Researcher: The target is the esterase TesA from Clostridia, with this sequence: MKIICAGDSLTYGYGVRENECWVSLLQANSSHEIINKGVNGDTTSSLLNRSYEDILSLKPCYAIIMCGTNDFLMGSSLNRTFDNIKLLYEEMINSSIKVILMTPPPVFSDFAKERWSSFIDYTKVNLKIKELGELIKDFSIANDIKSINLFKFFEKYQNEFNNLFSDGIHLTAKGHLLIYNNLENLKLLH

The starting minibinder is: SKETKREAIARYLRLLEKNAQELGEFLEASAEAIRDMTAKRISGDVGPATFKAFMAERQRMYDGQVGRFNRRQRENKAKLAAALLR

Here is the predicted structure of the unmutated complex.
Amino acid sequence: MKIICAGDSLTYGYGVRENECWVSLLQANSSHEIINKGVNGDTTSSLLNRSYEDILSLKPCYAIIMCGTNDFLMGSSLNRTFDNIKLLYEEMINSSIKVILMTPPPVFSDFAKERWSSFIDYTKVNLKIKELGELIKDFSIANDIKSINLFKFFEKYQNEFNNLFSDGIHLTAKGHLLIYNNLENLKLLH
Amino acid sequence: SKETKREAIARYLRLLEKNAQELGEFLEASAEAIRDMTAKRISGDVGPATFKAFMAERQRMYDGQVGRFNRRQRENKAKLAAALLR
């Protein structure tokens, strides 16, 4: 199968070696062709703008979509961000592409205040990511879509965040491994 | 299946609208952040060096978002024009 992972820097693997990214770990442990289409800094609008060229025209069997963190860091509304994700989903099913929707992990405000920006309200960012996860869950149940809530999954590891996050936004190699282990345990690509 | 003329026109019209909405929400959020920080500077809760750093960060974000918007809108307008000529 051809599988496209589409999203932002959390999919691209910013700040880690190529072989440490969760997408590369999936690729190394699968007979499927897994293509990383993460782009640093992307919002859901950015992903919509390139979805034809980077996803639809490549005719994958599956698209794994994780995006929204940069929208919320820039102050975009929850509803508009989720509307863009629903449009991405509609584009995929209209092209006979199966979809897995992933909610992003939280941001680690302790690191982000010092290492990313001291001027962003990370409590509000995390509330929006958490609520996006609930909207994705409800939408996924209603449409029989497989979904993964990394926000909730990472909450179980709050005591480990010092080791999982680099600048509070991006993940360490250990953070990427944690994503990969979660996806492998769910047997997502069988 | 191949994207039809009608589908292409609809796509790029939608993208023009979605990009404008993204910029609009950014500008609204930026104006609120600037008002809040200005009030803190006036009240003395924030010093002049911190305020200057904040305004410099806002200017960089503004320039980045306007640049992204302008590039995307030029591309989408060109693709729309090409689709209309098909």

Modeller: All structures here are computer models, and the effects on binding are predicted from them rather than measured.

Researcher: What happens with R68K, in the binder's second helix?

Modeller: R68 only grazes the target's G41, T43, S46 and M74. The replacement is predicted to be severely damaging, so the starting design remains the parent. The candidate cannot be placed reliably on the target, and those faint contacts do not explain why an exchange that keeps the positive charge costs so much.

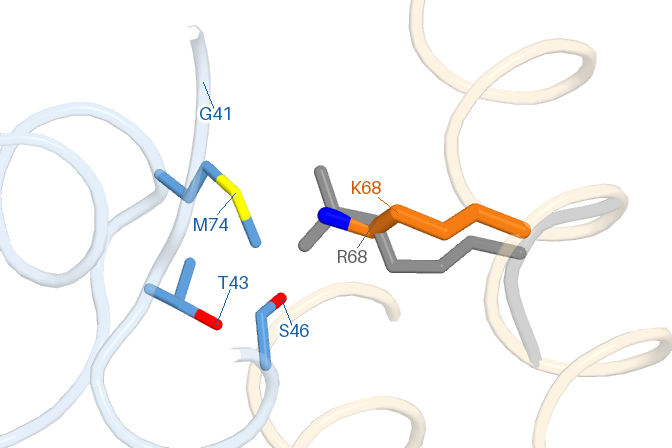
R68K near target G41, T43, S46 and M74, with the old side chain gray, the new one orange and target residues blue. These views use one predicted model apiece and draw its polar contacts as dashes; some don't hold up in repeat predictions, and the text doesn't count them.

Researcher: How about E25Q, in the first helix?

Modeller: E25 hydrogen-bonds to the backbone and side chain of target S77, and lies against target R80 in a salt bridge. This candidate ranks far lower than the parent and is dropped. Its binding position is uncertain. Glutamine has nearly the same shape but no charge, which suggests that the pairing with R80 matters.

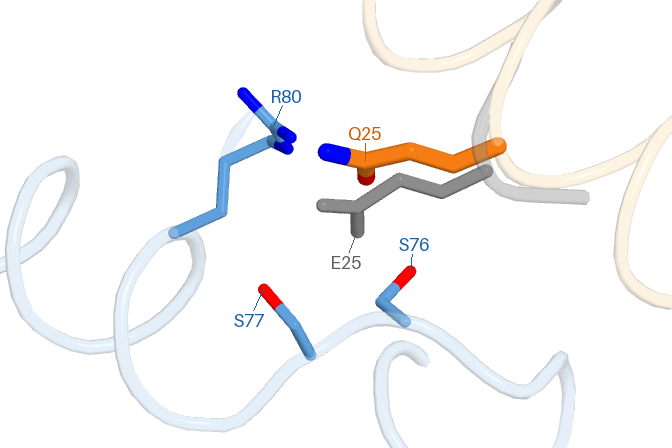
E25Q beside target S76, S77 and R80.

Researcher: What does R14Q do on that same helix?

Modeller: R14 rests on target L87 and forms a salt bridge with target E91. The predicted effect is strongly negative, and arginine stays. No dependable arrangement of the complex emerges. A shorter, neutral glutamine would give up the attraction to E91 and may cover L87 less well.

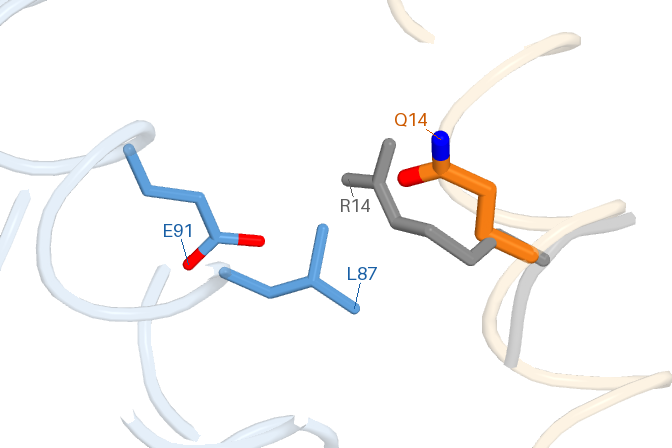
R14Q with target L87 and E91.

Researcher: And L15M, next door?

Modeller: The binder's L15 nestles against target L48 and N49. Methionine is expected to hurt badly, so the parent is unchanged. The model cannot settle on a placement for this candidate. Both residues are hydrophobic, so perhaps the spot suits leucine's compact, branched shape better than a long, flexible chain.

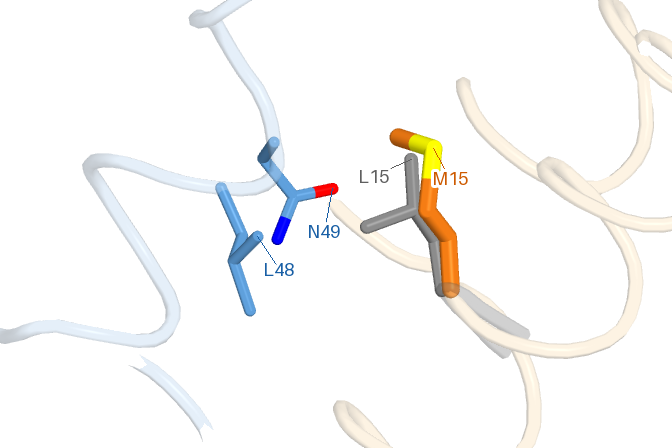
L15M next to target L48 and N49.

Researcher: Back on the second helix, how does R72Q fare?

Modeller: R72 hydrogen-bonds to target S46 and presses against both S46 and N49. The replacement is computed to be favorable, and this candidate becomes the parent. Q72 keeps the bond to S46 and the contact with N49, while binder E22 and A29 lose their packing against target T43 and G75, respectively. A smaller, neutral side chain may fit this polar patch more easily, though the contacts show no obvious gain.

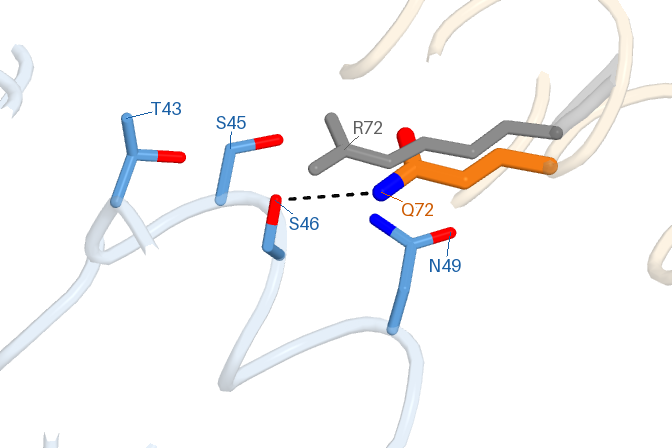
R72Q among target T43, S45, S46 and N49.

Researcher: What about A53M, earlier in that helix?

Modeller: A53 touches the ring of target F119. Methionine is predicted to be tolerated, with no real change, so the parent keeps alanine. M53 meets the same ring, and elsewhere binder K18 comes near the similarly charged target R80. The extra hydrophobic bulk seems to add little to what alanine provides.

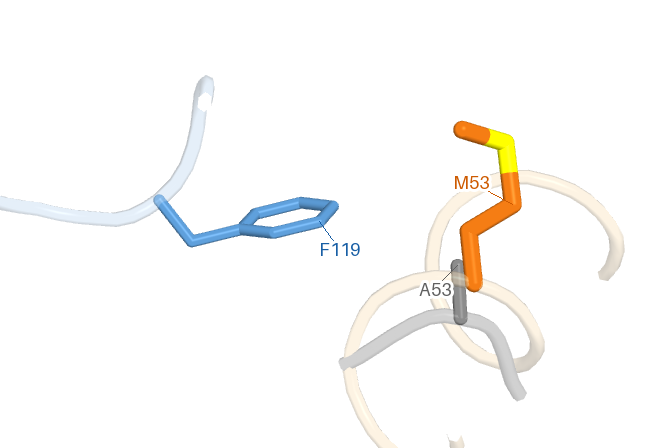
A53M beside target F119.

Researcher: And F54I, at the adjacent position?

Modeller: F54 also leans on target F119. The candidate ranks much lower and is set aside. I54 still reaches F119, binder R58 and M61 join it there, and binder Q21 gains contact with target R80. However, binder T50 leaves F119, and binder N19 loses its hydrogen bonds to target S45 and N49. Exchanging a flat aromatic ring for a branched chain may change how the binder sits, disturbing even distant contacts.

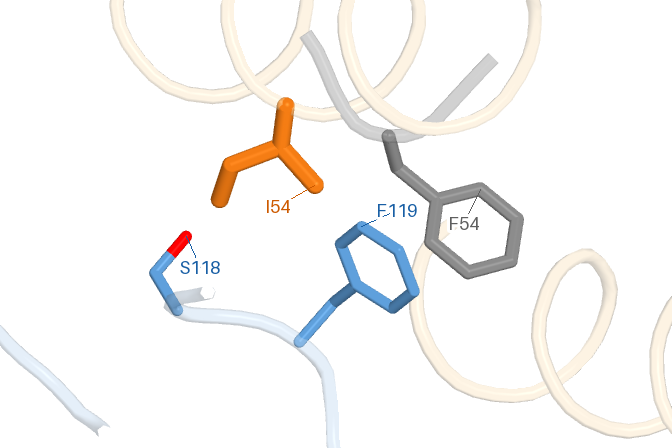
F54I with target S118 and F119.

Researcher: What is the effect of E3L, in the loop at the binder's N-terminus?

Modeller: E3 lies against target Y52. Leucine is predicted to be advantageous and joins R72Q in the parent. L3 keeps that contact, while binder R11 gains hydrogen bonds to target S51 and the backbone of L48 and N49. A nonpolar side chain probably suits the tyrosine ring better than a carboxylate does, and may help R11 settle nearby.

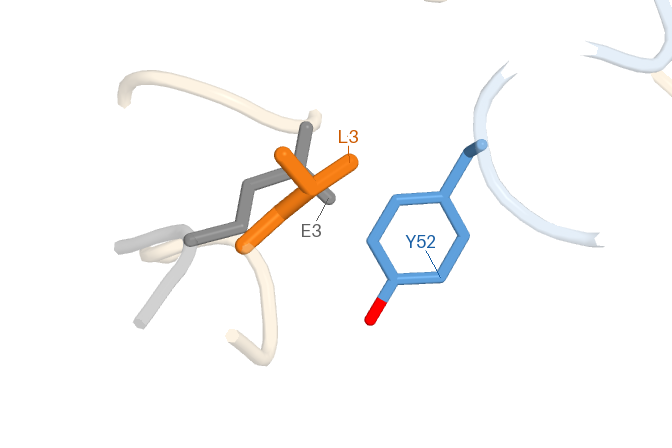
E3L next to target Y52.

Researcher: How does N76Y do, toward the end of the second helix?

Modeller: N76 makes a hydrogen bond with target N49. Tyrosine is computed to be highly unfavorable and is not carried forward. Y76 itself packs against N49 and bonds to both its side chain and backbone. Elsewhere, though, binder R11 loses its bond to that backbone, binder N19 its bond to target S45, and binder K18 its contact with target L87. Binder E75 also approaches target E53, another negative charge. The large ring appears to gain local contacts at the expense of the wider fit.

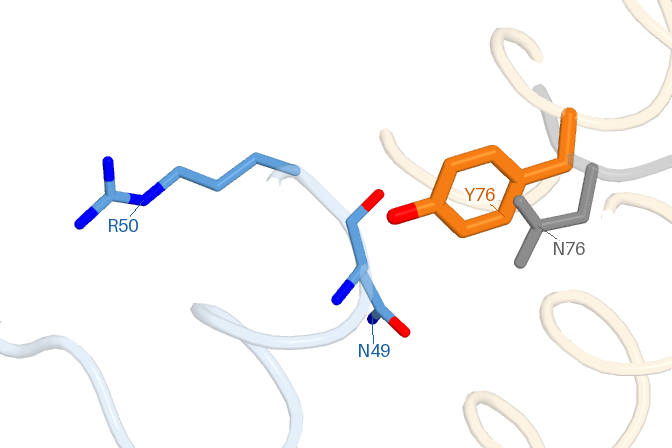
N76Y beside target N49 and R50.

Researcher: What comes of T50V, in the same helix?

Modeller: T50 is another binder residue touching target F119. The predicted effect is about neutral, and the parent stands. V50 makes the same contact. Valine resembles threonine with a methyl in place of the hydroxyl, so that hydroxyl probably contributes little here.

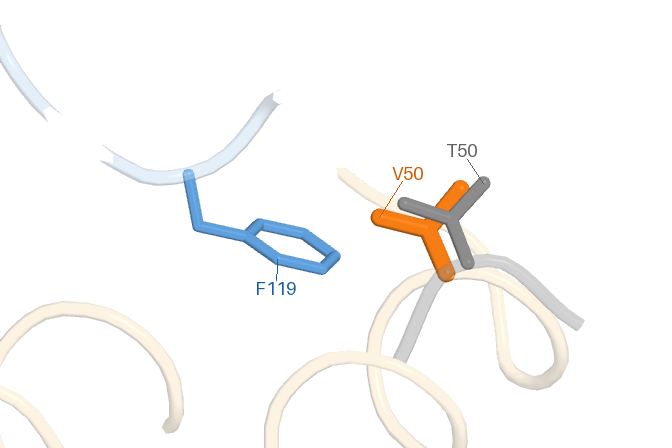
T50V with target F119.

Researcher: What does R68K do in the present parent?

Modeller: Here R68, on the second helix, hydrogen-bonds to target S46. Lysine is now expected to help, and the candidate becomes the new parent. K68 bonds to both T43 and S46 of the target, although binder E22 loses a bond to target S45. Bridging those hydroxyls may account for the gain. Yet the same replacement ranks far lower in the starting design, so its value depends on its surroundings. R72Q, one helical turn away, may relieve crowding or charge repulsion, but E3L is also present and their roles cannot be separated.

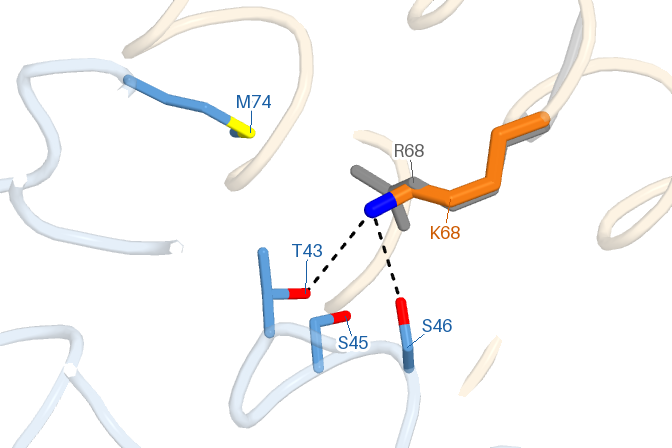
R68K among target T43, S45, S46 and M74.

Researcher: On the first helix, what about R11F?

Modeller: R11 hydrogen-bonds to the target's S51 and L48 backbone, lies along Y52 and forms a salt bridge with E91. Phenylalanine is predicted to be very damaging, so R11 is retained. The candidate has no trustworthy docked position. An aromatic ring could in principle meet Y52, but it cannot supply arginine's charge or hydrogen bonds, which is the likely problem.

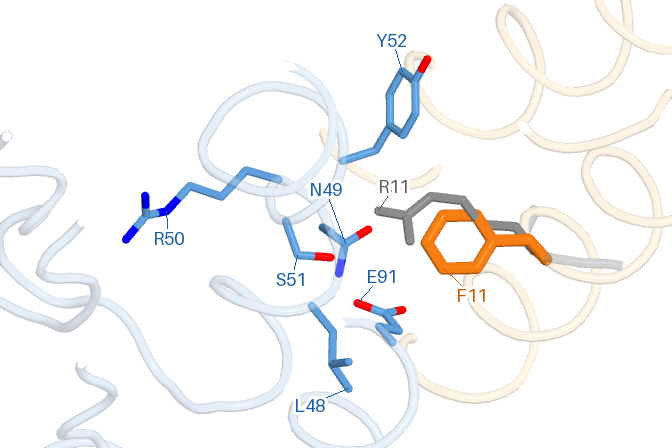
R11F near target L48, N49, R50, S51, Y52 and E91.

Researcher: And A53M on the second helix, now that L3 and K68 are in place?

Modeller: A53 still sits against target F119. The candidate again ranks about level with its parent, and alanine stays. M53 touches F119 with no other change in contacts, which supports the idea that this position has room for more bulk but little use for it.

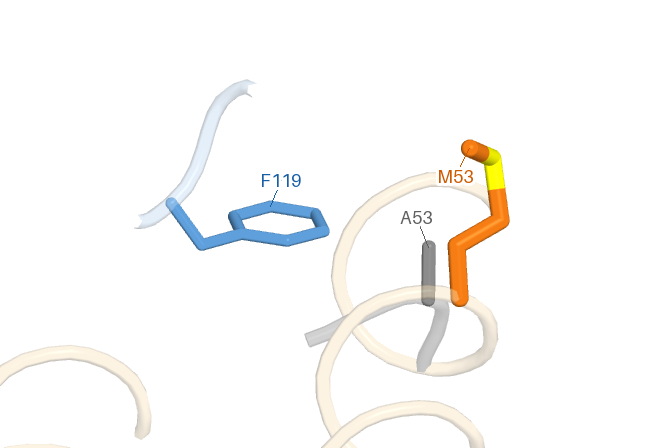
A53M alongside target F119.

Researcher: What happens with M61E, midway along that helix?

Modeller: M61 has no consistent contact with the target. The replacement is computed to be strongly unfavorable and is discarded. No reliable binding geometry is found, and direct contacts do not explain the loss. One possibility is that a charge is costly in a partly sheltered position, or upsets the binder's own packing.

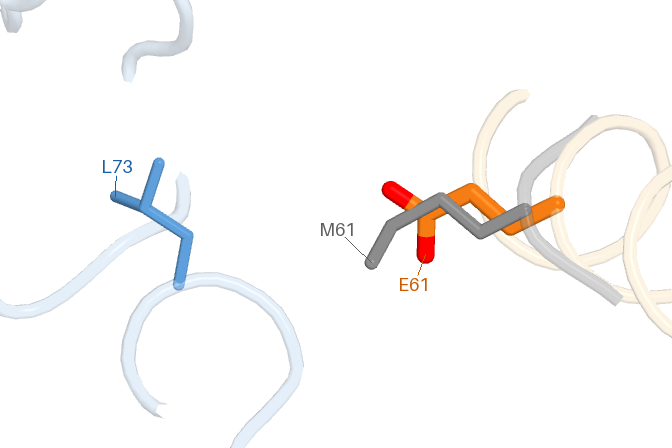
M61E near target L73.

Researcher: How does R11T fare, back on the first helix?

Modeller: In the parent, R11 links the target's L48 backbone, S51, Y52 and E91. Threonine is expected to hurt greatly, so the parent is kept. The binder shifts on the target, and T11 has no lasting partner there. Since both a bulky aromatic and a short polar residue fare poorly, the position probably needs arginine's combination of reach, charge and hydrogen bonding.

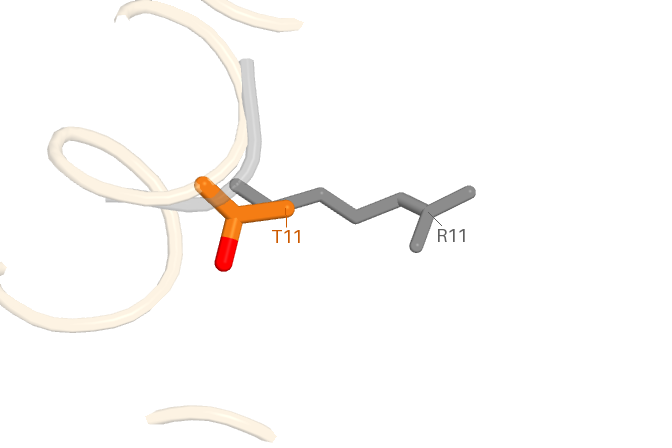
R11T on the binder, with no target residues drawn.

Researcher: And N76V, on the second helix?

Modeller: N76 still hydrogen-bonds to target N49. Valine is predicted to be tolerated, without a gain, and asparagine remains. V76 only brushes N49, while binder K18 gains a hydrogen bond to target N84 and binder R11 loses its packing against target Y52. The bond from N76 thus seems dispensable, and the trouble with tyrosine is more likely its size.

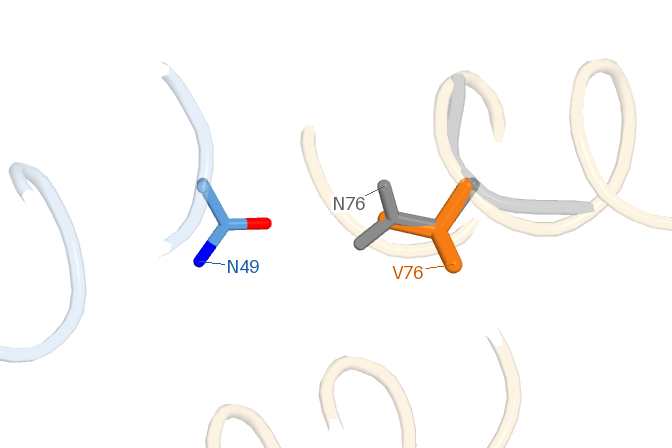
N76V beside target N49.

Researcher: Which design ranks highest overall?

Modeller: The one carrying E3L, R68K and R72Q. It ranks far higher than the start, and its interface is predicted with confidence. Its sequence is: SKLTKREAIARYLRLLEKNAQELGEFLEASAEAIRDMTAKRISGDVGPATFKAFMAERQRMYDGQVGKFNRQQRENKAKLAAALLR

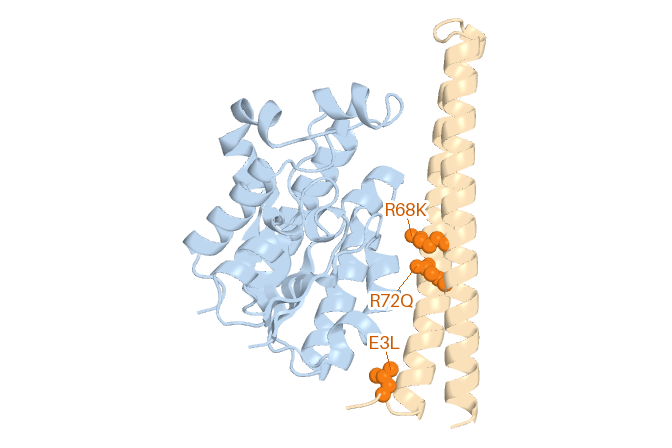
The whole final complex, with the target pale blue, the binder pale orange and the side chains changed by E3L, R68K and R72Q as orange spheres.

Researcher: What does this target want from a binder, then?

Modeller: On the first helix, the predictions favor charged anchors and close hydrophobic fit. Binder R11 reaches target L48, S51, Y52 and E91, and binder E25 supplies a negative charge for target S77 and R80. Binder R14 lies over target L87, and the branched L15 fits against target L48 and N49. In the preceding loop, leucine at position 3 is preferred to glutamate against target Y52.

On the second helix, they favor an aromatic F54 against target F119, while binder positions 50 and 53 accept valine and methionine, respectively, without benefit. The target's polar patch of T43, S46 and N49 suits a neutral Q72 together with K68, although lysine is favored only in the design that already holds Q72 and L3. Binder position 76 can be polar or nonpolar, apparently provided it stays small.

The predictions argue against removing the charges at binder positions 11, 14 and 25, putting a bulky ring at 76 or placing an acid at 61. They also warn against treating hydrophobic residues as interchangeable at 15 and 54, where shape appears to matter.